The target is a cupin type-2 domain-containing protein. Its binding site is a largely hydrophobic face of beta strands, bordered by a more polar loop.

Target sequence: MESKAKETQTRPREIVRVLYDYELKSAPGKSIIALELEYPPNGFTPPHRHGGATVMALVTEGHILSGMNGNPPKVYEVGESFIEQPGCHHTVGETNSQHKRAKAIAVFFVDTEVVRQGYEGLTILDKGW

The binder is a 63-residue minibinder that meets this site with its second and third helices and the loop between them.

Starting sequence: SRIPGETAEERIRRLAAEKFGAAKTPKELVDAFWAIIKELDDDAVEENVLLALELLSEAAQSQ

Backbone model:
């Protein structure tokens, strides 16, 4: 078996696990989704948007460098959180470490239609990614 | 678990104080948020859900 060593290092994407998926009775067409995100060492999410969701992210392990819209990114430590309003452009999202993983829980309040066929609509990458 | 005369906002803040106050880990905070949403039931309209979500974020910041 031939295994070609990588000529360029690609950064790993986050690993996603669904914790909750709840379609609201009293907000028709809206759902609450909770995901657990794991960023391996040197992991990142390319610049993206969240399908019109309101998002609350809470760091559960390690450190996450996160930046939104035109603002400078900040390092978030365990127990720290941030909220992204609908239409937020999440421009920087990455493990702040080449050696240790990071984890977060993200809670999405979003149109059910965005998640009807799966969860890829919660992270819509900028063109070119 | 409604209290007579309690507004929806007062109810949400009371539930948040109880359930987020009991949570000891980030995972427990998110589970508590879920429990709040389910308890709101007919009151889980958009403005109330967004308030609960904001309170979740605030509770995380204070731990």
């Amino acid at each position: 078996m031939e295994s070609k060593a990588k000529e360029t290092q690609t950064r790993p994407r986050e690993i996603v696990r669904v914790l909750y998926d709840y379609e609201l009775k009293s907000a028709p067409g809206k759902s609450i989704i909770a995901l657990e995100l794991e960023y391996p060492p040197n992991g990142f999410t390319p610049p993206h948007r969240h399908g019109g969701a309101t998002v609350m992210a809470l760091v559960t392990e390690g450190h996450i460098l996160s930046g939104m819209n035109g603002n400078p990114p900040k390092v978030y430590e365990v127990g720290e959180s941030f909220i992204e309003q609908p239409g937020c452009h999440h421009t920087v999202g990455e493990t702040n470490s080449q050696h240790k993983r990071a984890k977060a829980i993200a809670v999405f309040f979003v149109d059910t239609e965005v998640v009807r066929q799966g969860y890829e609509g919660l992270t819509i990458l900028d063109k070119g990614w | 678990s409604r209290i007579p005369g309690e507004t929806a906002e007062e109810r949400i803040r009371r539930l948040a104080a109880e359930k987020f106050g009991a949570a000891k880990t980030p995972k427990e905070l998110v589970d508590a948020f879920w429990a709040i949403i389910k308890e709101l039931d007919d009151d889980a309209v958009e403005e109330n859900v967004l308030l609960a979500l904001e309170l979740l974020s605030e509770a995380a910041q204070s731990q």

All structures here are computer models, and every outcome is a prediction drawn from them, not a measurement. Each step mutates the current lead, the best design so far. Target residues are marked as such, and all others belong to the binder.

## Step 1: Position 33

Problem: What follows from changing F to W at position 33, in helix 2?

Solution: The modelled interface deteriorates. W33 lies against target I32 and V107 as F33 does, but V30, S57 and Q61 each lose an interaction. The larger ring may disturb how both helices sit. F33 stays.

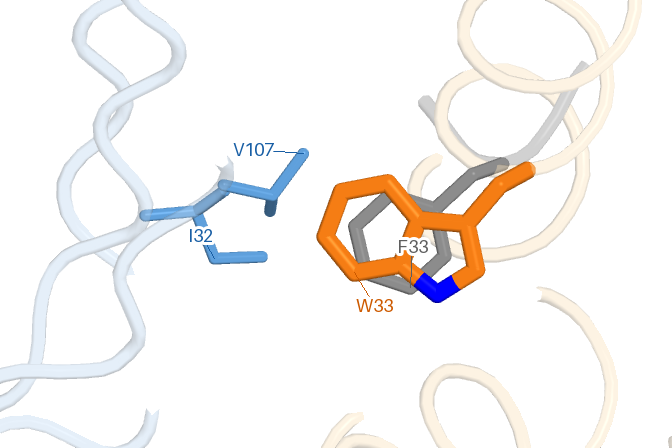
F to W at position 33 beside target I32 and V107, with the old side chain gray, the new one orange and target residues blue. Each close-up shows one of several predicted models, with close polar atoms joined by dashes; the text goes by what most predictions agree on, which may be fewer bonds.

## Step 2: Positions 27 and 37

Problem: How does helix 2 take K to D at position 27 together with I to Y at position 37?

Solution: The pair is predicted to be severely damaging. In the lead, K27 rests on target L19 and I105, and I37 on target Y22 and I32. The variant cannot be placed reliably, and neither mutation can be blamed alone.

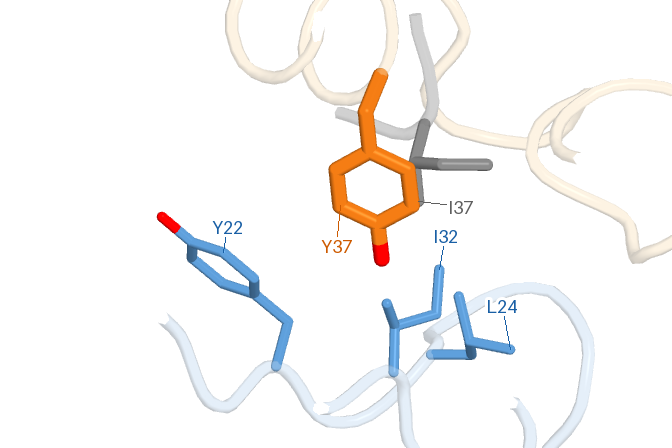
I to Y at position 37, with target Y22, L24 and I32.

## Step 3: Position 46

Problem: Does E to L at position 46, in helix 3, help or hurt?

Solution: It is expected to hurt badly. E46 leans on target F109, seemingly a good partner for leucine, yet the variant has no dependable binding mode. That contact alone does not explain the loss.

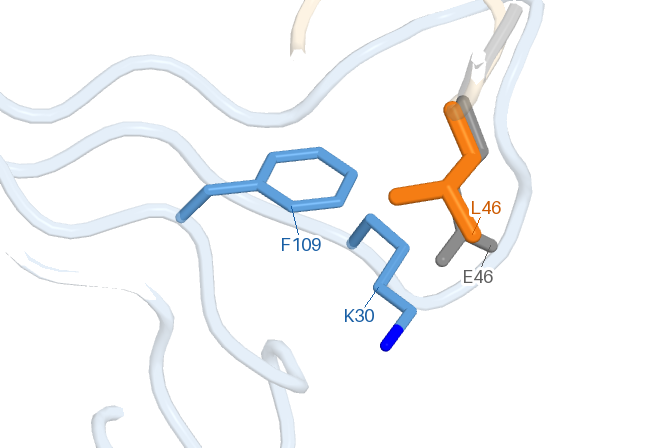
E to L at position 46, overlaid on the lead's pose, with target K30 and F109.

## Step 4: Position 46

Problem: What about E to R at position 46?

Solution: This scores far below the lead, again with an uncertain placement. Glutamate's negative charge may suit the surroundings of target F109, which include target K30, although the lead shows no salt bridge there. E46 stays.

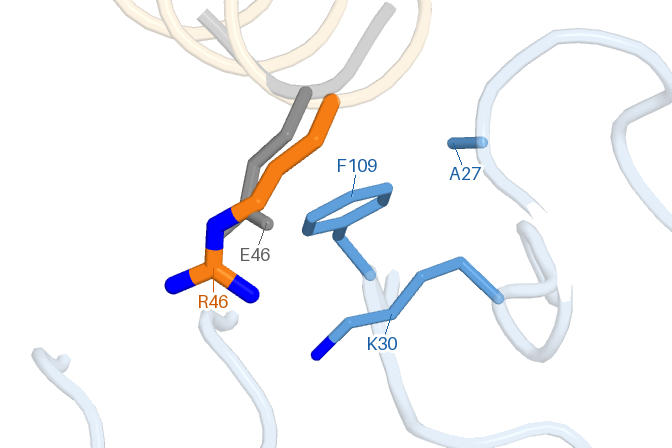
E to R at position 46, overlaid on the lead's pose, with target A27, K30 and F109.

## Step 5: Position 42

Problem: How does D to P at position 42, in the binder's loop, fare?

Solution: It is predicted to be advantageous and gives the new lead. The backbone hydrogen bond from D42 to target S26 gives way to a glancing contact, and V30 leaves target V107. However, D41 gains a hydrogen bond to target Y22 and settles against target Y22 and L24. Proline's restricted backbone may reshape the loop to its neighbour's benefit.

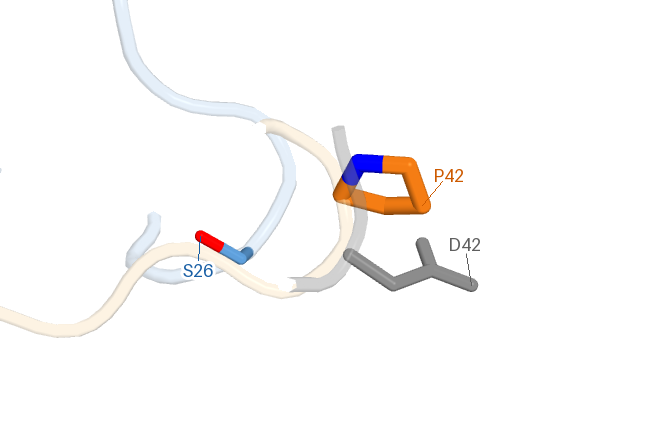
D to P at position 42, with target S26.

## Step 6: Positions 37 and 61

Problem: What results from I to R at position 37, in helix 2, plus Q to R at position 61, in helix 3?

Solution: The modelled interface deteriorates sharply. In the lead, I37 covers target Y22 and I32, while Q61 hydrogen-bonds to target S81. No trustworthy arrangement emerges for the variant. Burying a charge at position 37 could be costly, but the two effects are not separated.

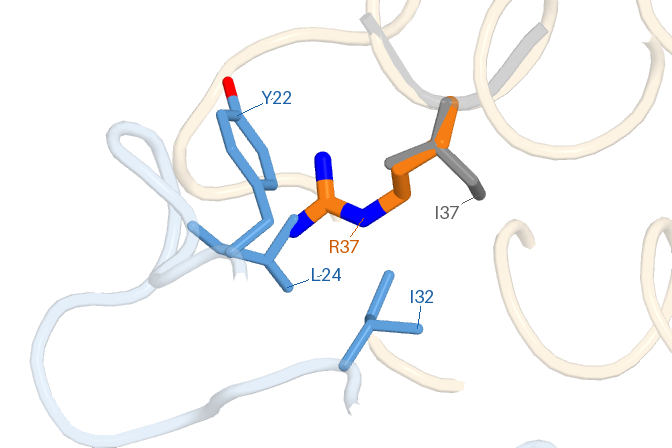
I to R at position 37, overlaid on the lead's pose, with target Y22, L24 and I32.

## Step 7: Position 34

Problem: What does W to F at position 34, in helix 2, do?

Solution: The modelled interface improves greatly, and F34 joins P42 in the current lead. Both rings contact target Y20, Y22 and I32, but phenylalanine exchanges target D21 for target A34. The smaller ring probably seats better in this hydrophobic patch, outweighing the loss of a backbone hydrogen bond from S57 to target S81.

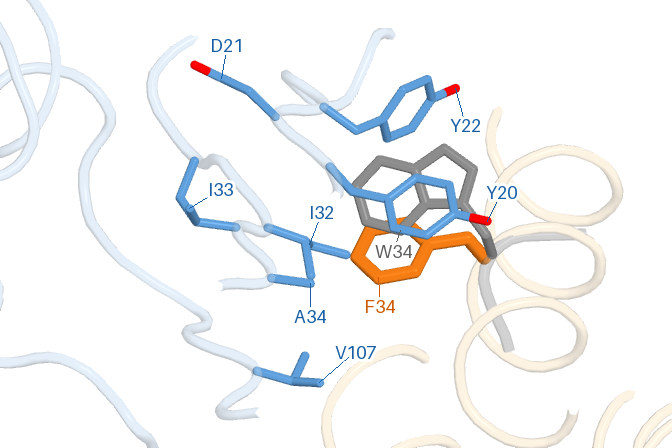
W to F at position 34, with target Y20, D21, Y22, I32 and A34.

## Step 8: Positions 27 and 50

Problem: How do K to I at position 27, in helix 2, and L to I at position 50, in helix 3, fare together?

Solution: They are predicted to be neutral and are not kept. I27 retains target I105 but loses target L19, I50 preserves the contacts with target T54 and F109, and S57 regains its backbone bond to target S81. Both mutations may be mild, or their effects may cancel.

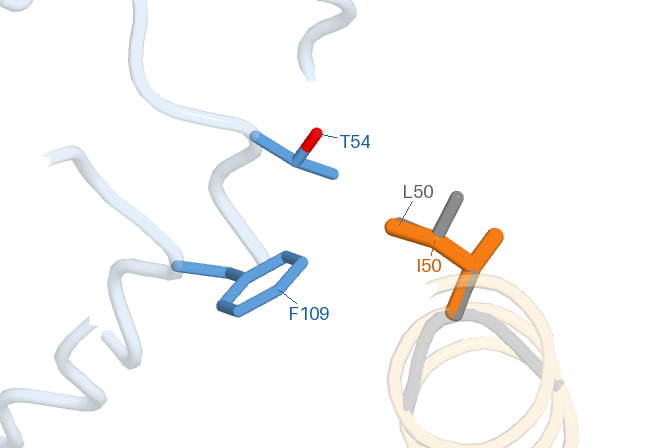
L to I at position 50, with target T54 and F109.

## Step 9: Position 37

Problem: What is the effect of I to F at position 37?

Solution: It is predicted to be deleterious, so I37 stays. F37 meets the same target residues, Y22 and I32, while L50 loses target F109. The ring adds bulk without finding new partners and may shift the binder.

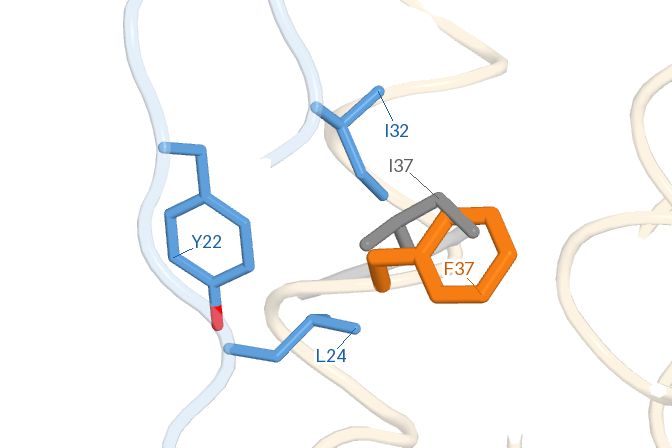
I to F at position 37, with target Y22, L24 and I32.

## Step 10: Position 41

Problem: How does the loop respond to D to G at position 41?

Solution: The mutation is predicted to be tolerated, and the lead stands. The hydrogen bonds and packing of D41, spread over target Y22, L24, K25 and S26, shrink to a faint touch on target S26. A44 also loses its bond to that serine, but P42 and V45 engage it, and L53 reaches target M56. These adjustments may compensate.

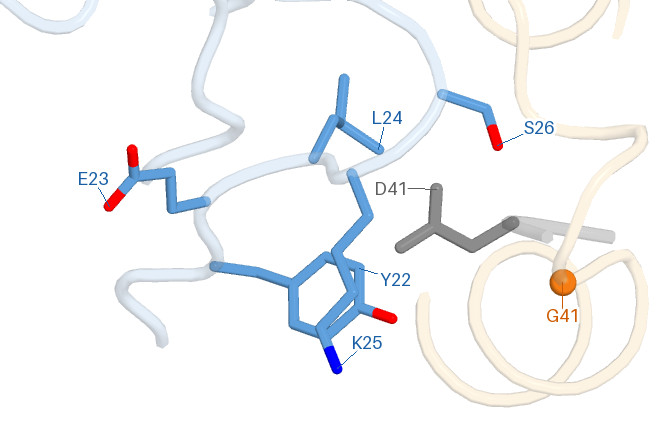
D to G at position 41, with target Y22, L24, K25 and S26.

## Step 11: Position 30

Problem: What happens with V to R at position 30, in helix 2?

Solution: The variant scores far below the lead. V30 sits against target Y20 and I105, and with arginine the binder finds no convincing position. A long, charged side chain probably cannot be accommodated in this nonpolar spot.

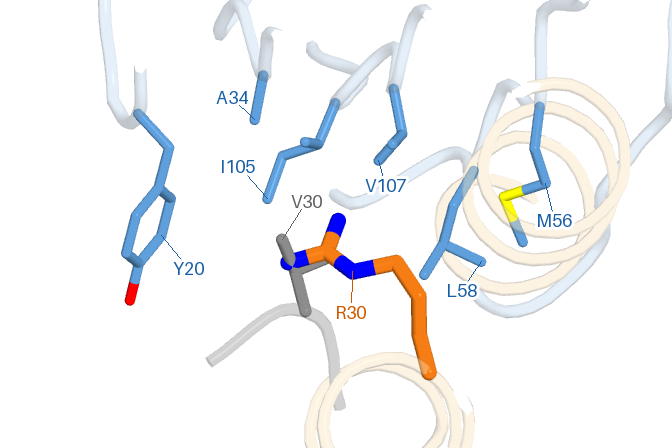
V to R at position 30, overlaid on the lead's pose, with target Y20, I105 and V107.

## Step 12: Position 56

Problem: How does L to W at position 56, in helix 3, compare with the lead?

Solution: It scores about level and is not adopted. L56 touches only target M56, whereas W56 also reaches target L58, I105 and V107. L53 gains target M56, but L50 loses target F109. Broader packing here may be offset further along the helix.

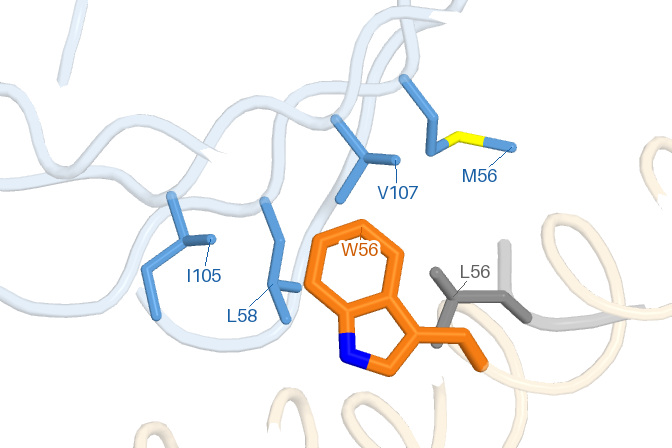
L to W at position 56, with target M56, L58, I105 and V107.

## Step 13: Position 56

Problem: And L to M at position 56?

Solution: This too is predicted to be neutral. The new methionine keeps the contact with target M56, while A60 parts from target L58. The position seems to accept hydrophobic side chains of various shapes. L56 remains.

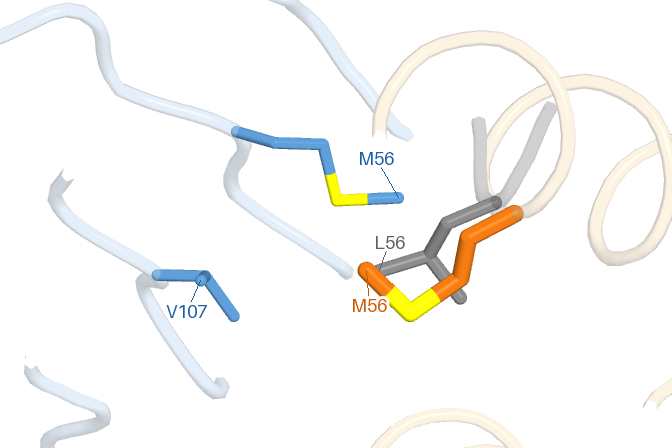
L to M at binder position 56, with target M56 and V107.

## Step 14: Position 34

Problem: What comes of F to L at position 34?

Solution: It is expected to hurt, and F34 is kept. Leucine holds target Y20 and I32 but loses target Y22 and A34. D41 and V49 also lose packing, though V30 and S57 gain contacts. With tryptophan also ranking lower, a single aromatic ring appears to fit best.

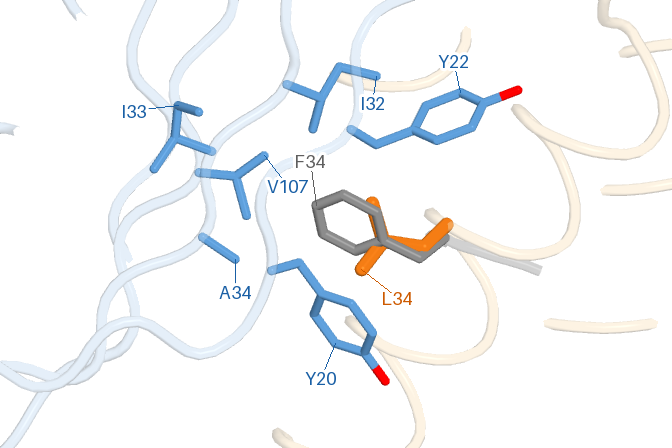
F to L at position 34, with target Y20, Y22, I32 and A34.

## Step 15: Position 44

Problem: What does A to L at position 44, in the loop, change?

Solution: It is predicted to be tolerated without benefit, so A44 stays. Either residue hydrogen-bonds to target S26 through its backbone, which may be why the side chain matters little. S57 recovers its backbone bond to target S81, to no evident advantage.

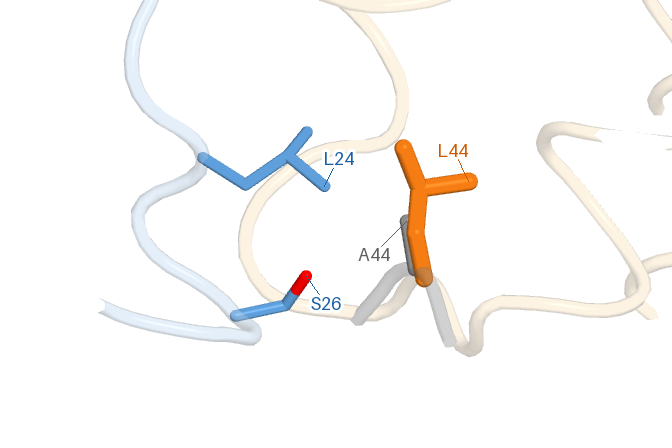
A to L at position 44, with target L24 and S26.

## Step 16: Positions 42 and 61

Problem: How does P to D at position 42, in the loop, combine with Q to N at position 61, in helix 3?

Solution: The pair is predicted to be beneficial, and both enter the current lead. Q61 only grazes target G79 and S81, whereas N61 rests against target S81 and hydrogen-bonds to its backbone. D42 restores its backbone bond to target S26, V45 and L53 gain packing, and D41 releases target Y22 and L24. Since proline outranks aspartate in step 5, N61 is a plausible source of the gain, but no variant isolates it.

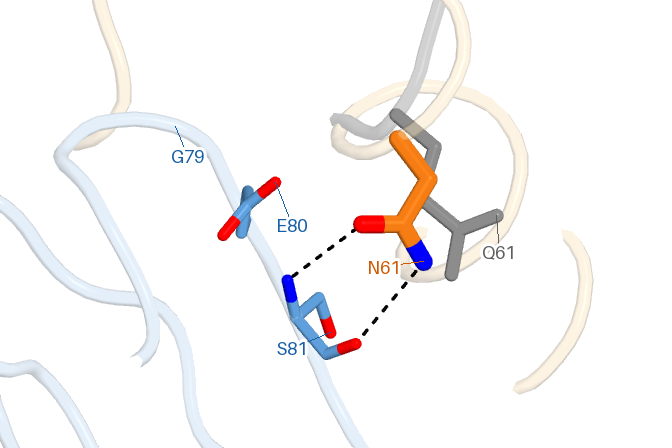
Q to N at position 61, with target G79, E80 and S81.

## Step 17: Position 41

Problem: With D42 as its neighbour, how does D to G at position 41 fare?

Solution: It scores about the same as the lead, which is retained. Glycine gives up a salt bridge with target K25 and a backbone hydrogen bond to target S26, which it now merely brushes. Such polar contacts may add little because water competes for them.

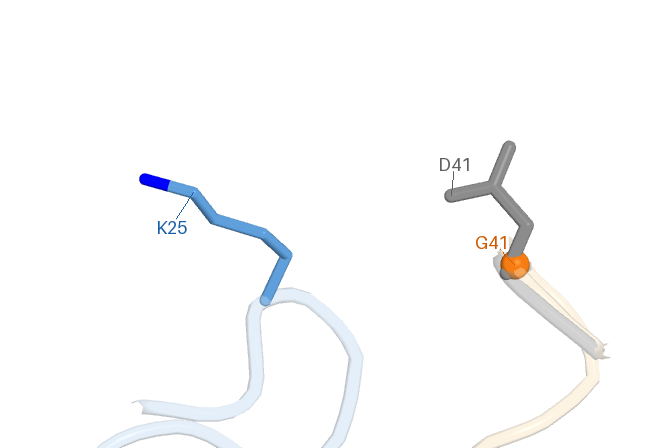
D to G at position 41, with target K25.

## Step 18: Position 61

Problem: What is the result of N to S at position 61?

Solution: The modelled interface deteriorates, and N61 stays. Serine makes only marginal contact with target S81, losing asparagine's packing and its hydrogen bond to the target backbone. It is probably too short to span the gap.

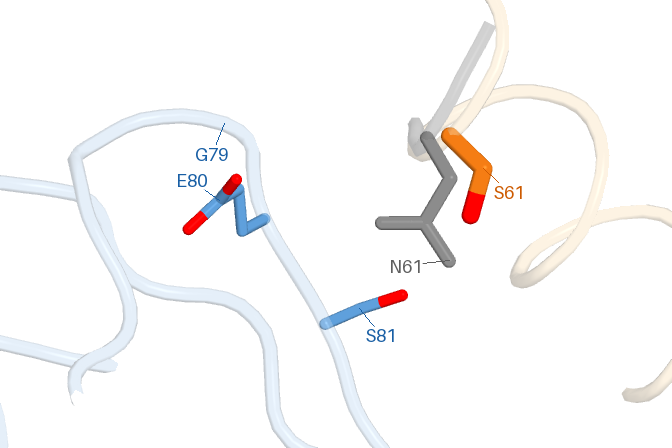
N to S at position 61, with target G79, E80 and S81.

## Step 19: Positions 46 and 61

Problem: How does helix 3 take E to K at position 46 with N to Q at position 61?

Solution: The variant scores below the lead and is set aside. K46 still lies on target F109, but Q61 loses the bond to the backbone of target S81. D42 and V45 disengage from target S26 and V49 from target L24, while D41 returns to target Y22 and L24. Either mutation could be responsible. The binder keeps a defined pose, so in this background glutamate at position 46 is not essential for one.

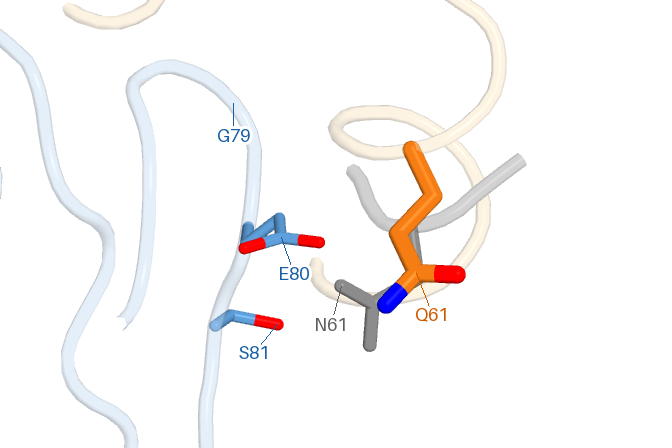
N to Q at position 61, with target G79, E80 and S81.

## The best design

The lead from step 16 is the best overall and scores far above the start, with a confidently modelled interface. It differs from the start by W to F at position 34 and Q to N at position 61.

Final sequence: SRIPGETAEERIRRLAAEKFGAAKTPKELVDAFFAIIKELDDDAVEENVLLALELLSEAANSQ

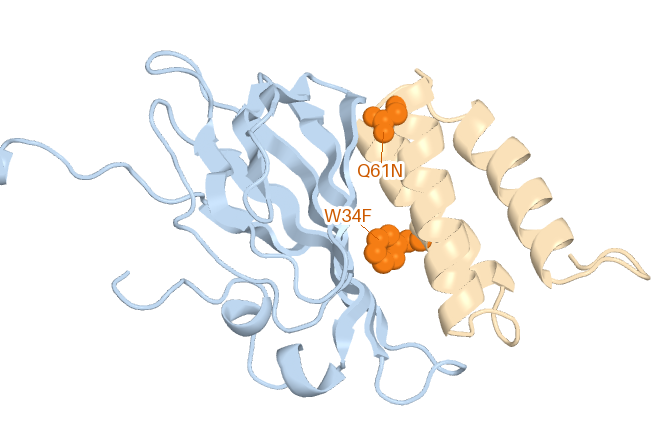
The whole final complex, with the target pale blue, the binder pale orange and the changed side chains, F34 and N61, as orange spheres.

## What the target wants

The predictions favor a closely fitted hydrophobic surface against the target's strands. On helix 2, V30, F33, F34 and I37 cover target Y20, Y22, I32, A34, I105 and V107. Phenylalanine at position 34 brings the clearest gain, and the preferred neighbours are phenylalanine at 33 and compact aliphatic residues at 30 and 37. On helix 3, V49, L50, L53 and L56 extend the surface over target F109, T54 and M56, with position 56 also accepting methionine or tryptophan.

At the edges, the models favor glutamate at position 46 and asparagine at 61, whose short amide reaches the backbone of target S81. The loop holds target S26 largely through backbone atoms and is more forgiving, tolerating glycine at 41 and leucine at 44.

The predictions argue against tryptophan at 33 or 34, leucine at 34 and an aromatic ring at 37, as well as serine at 61. Among single mutations, they weigh most heavily against arginine at 30 and against leucine or arginine at 46.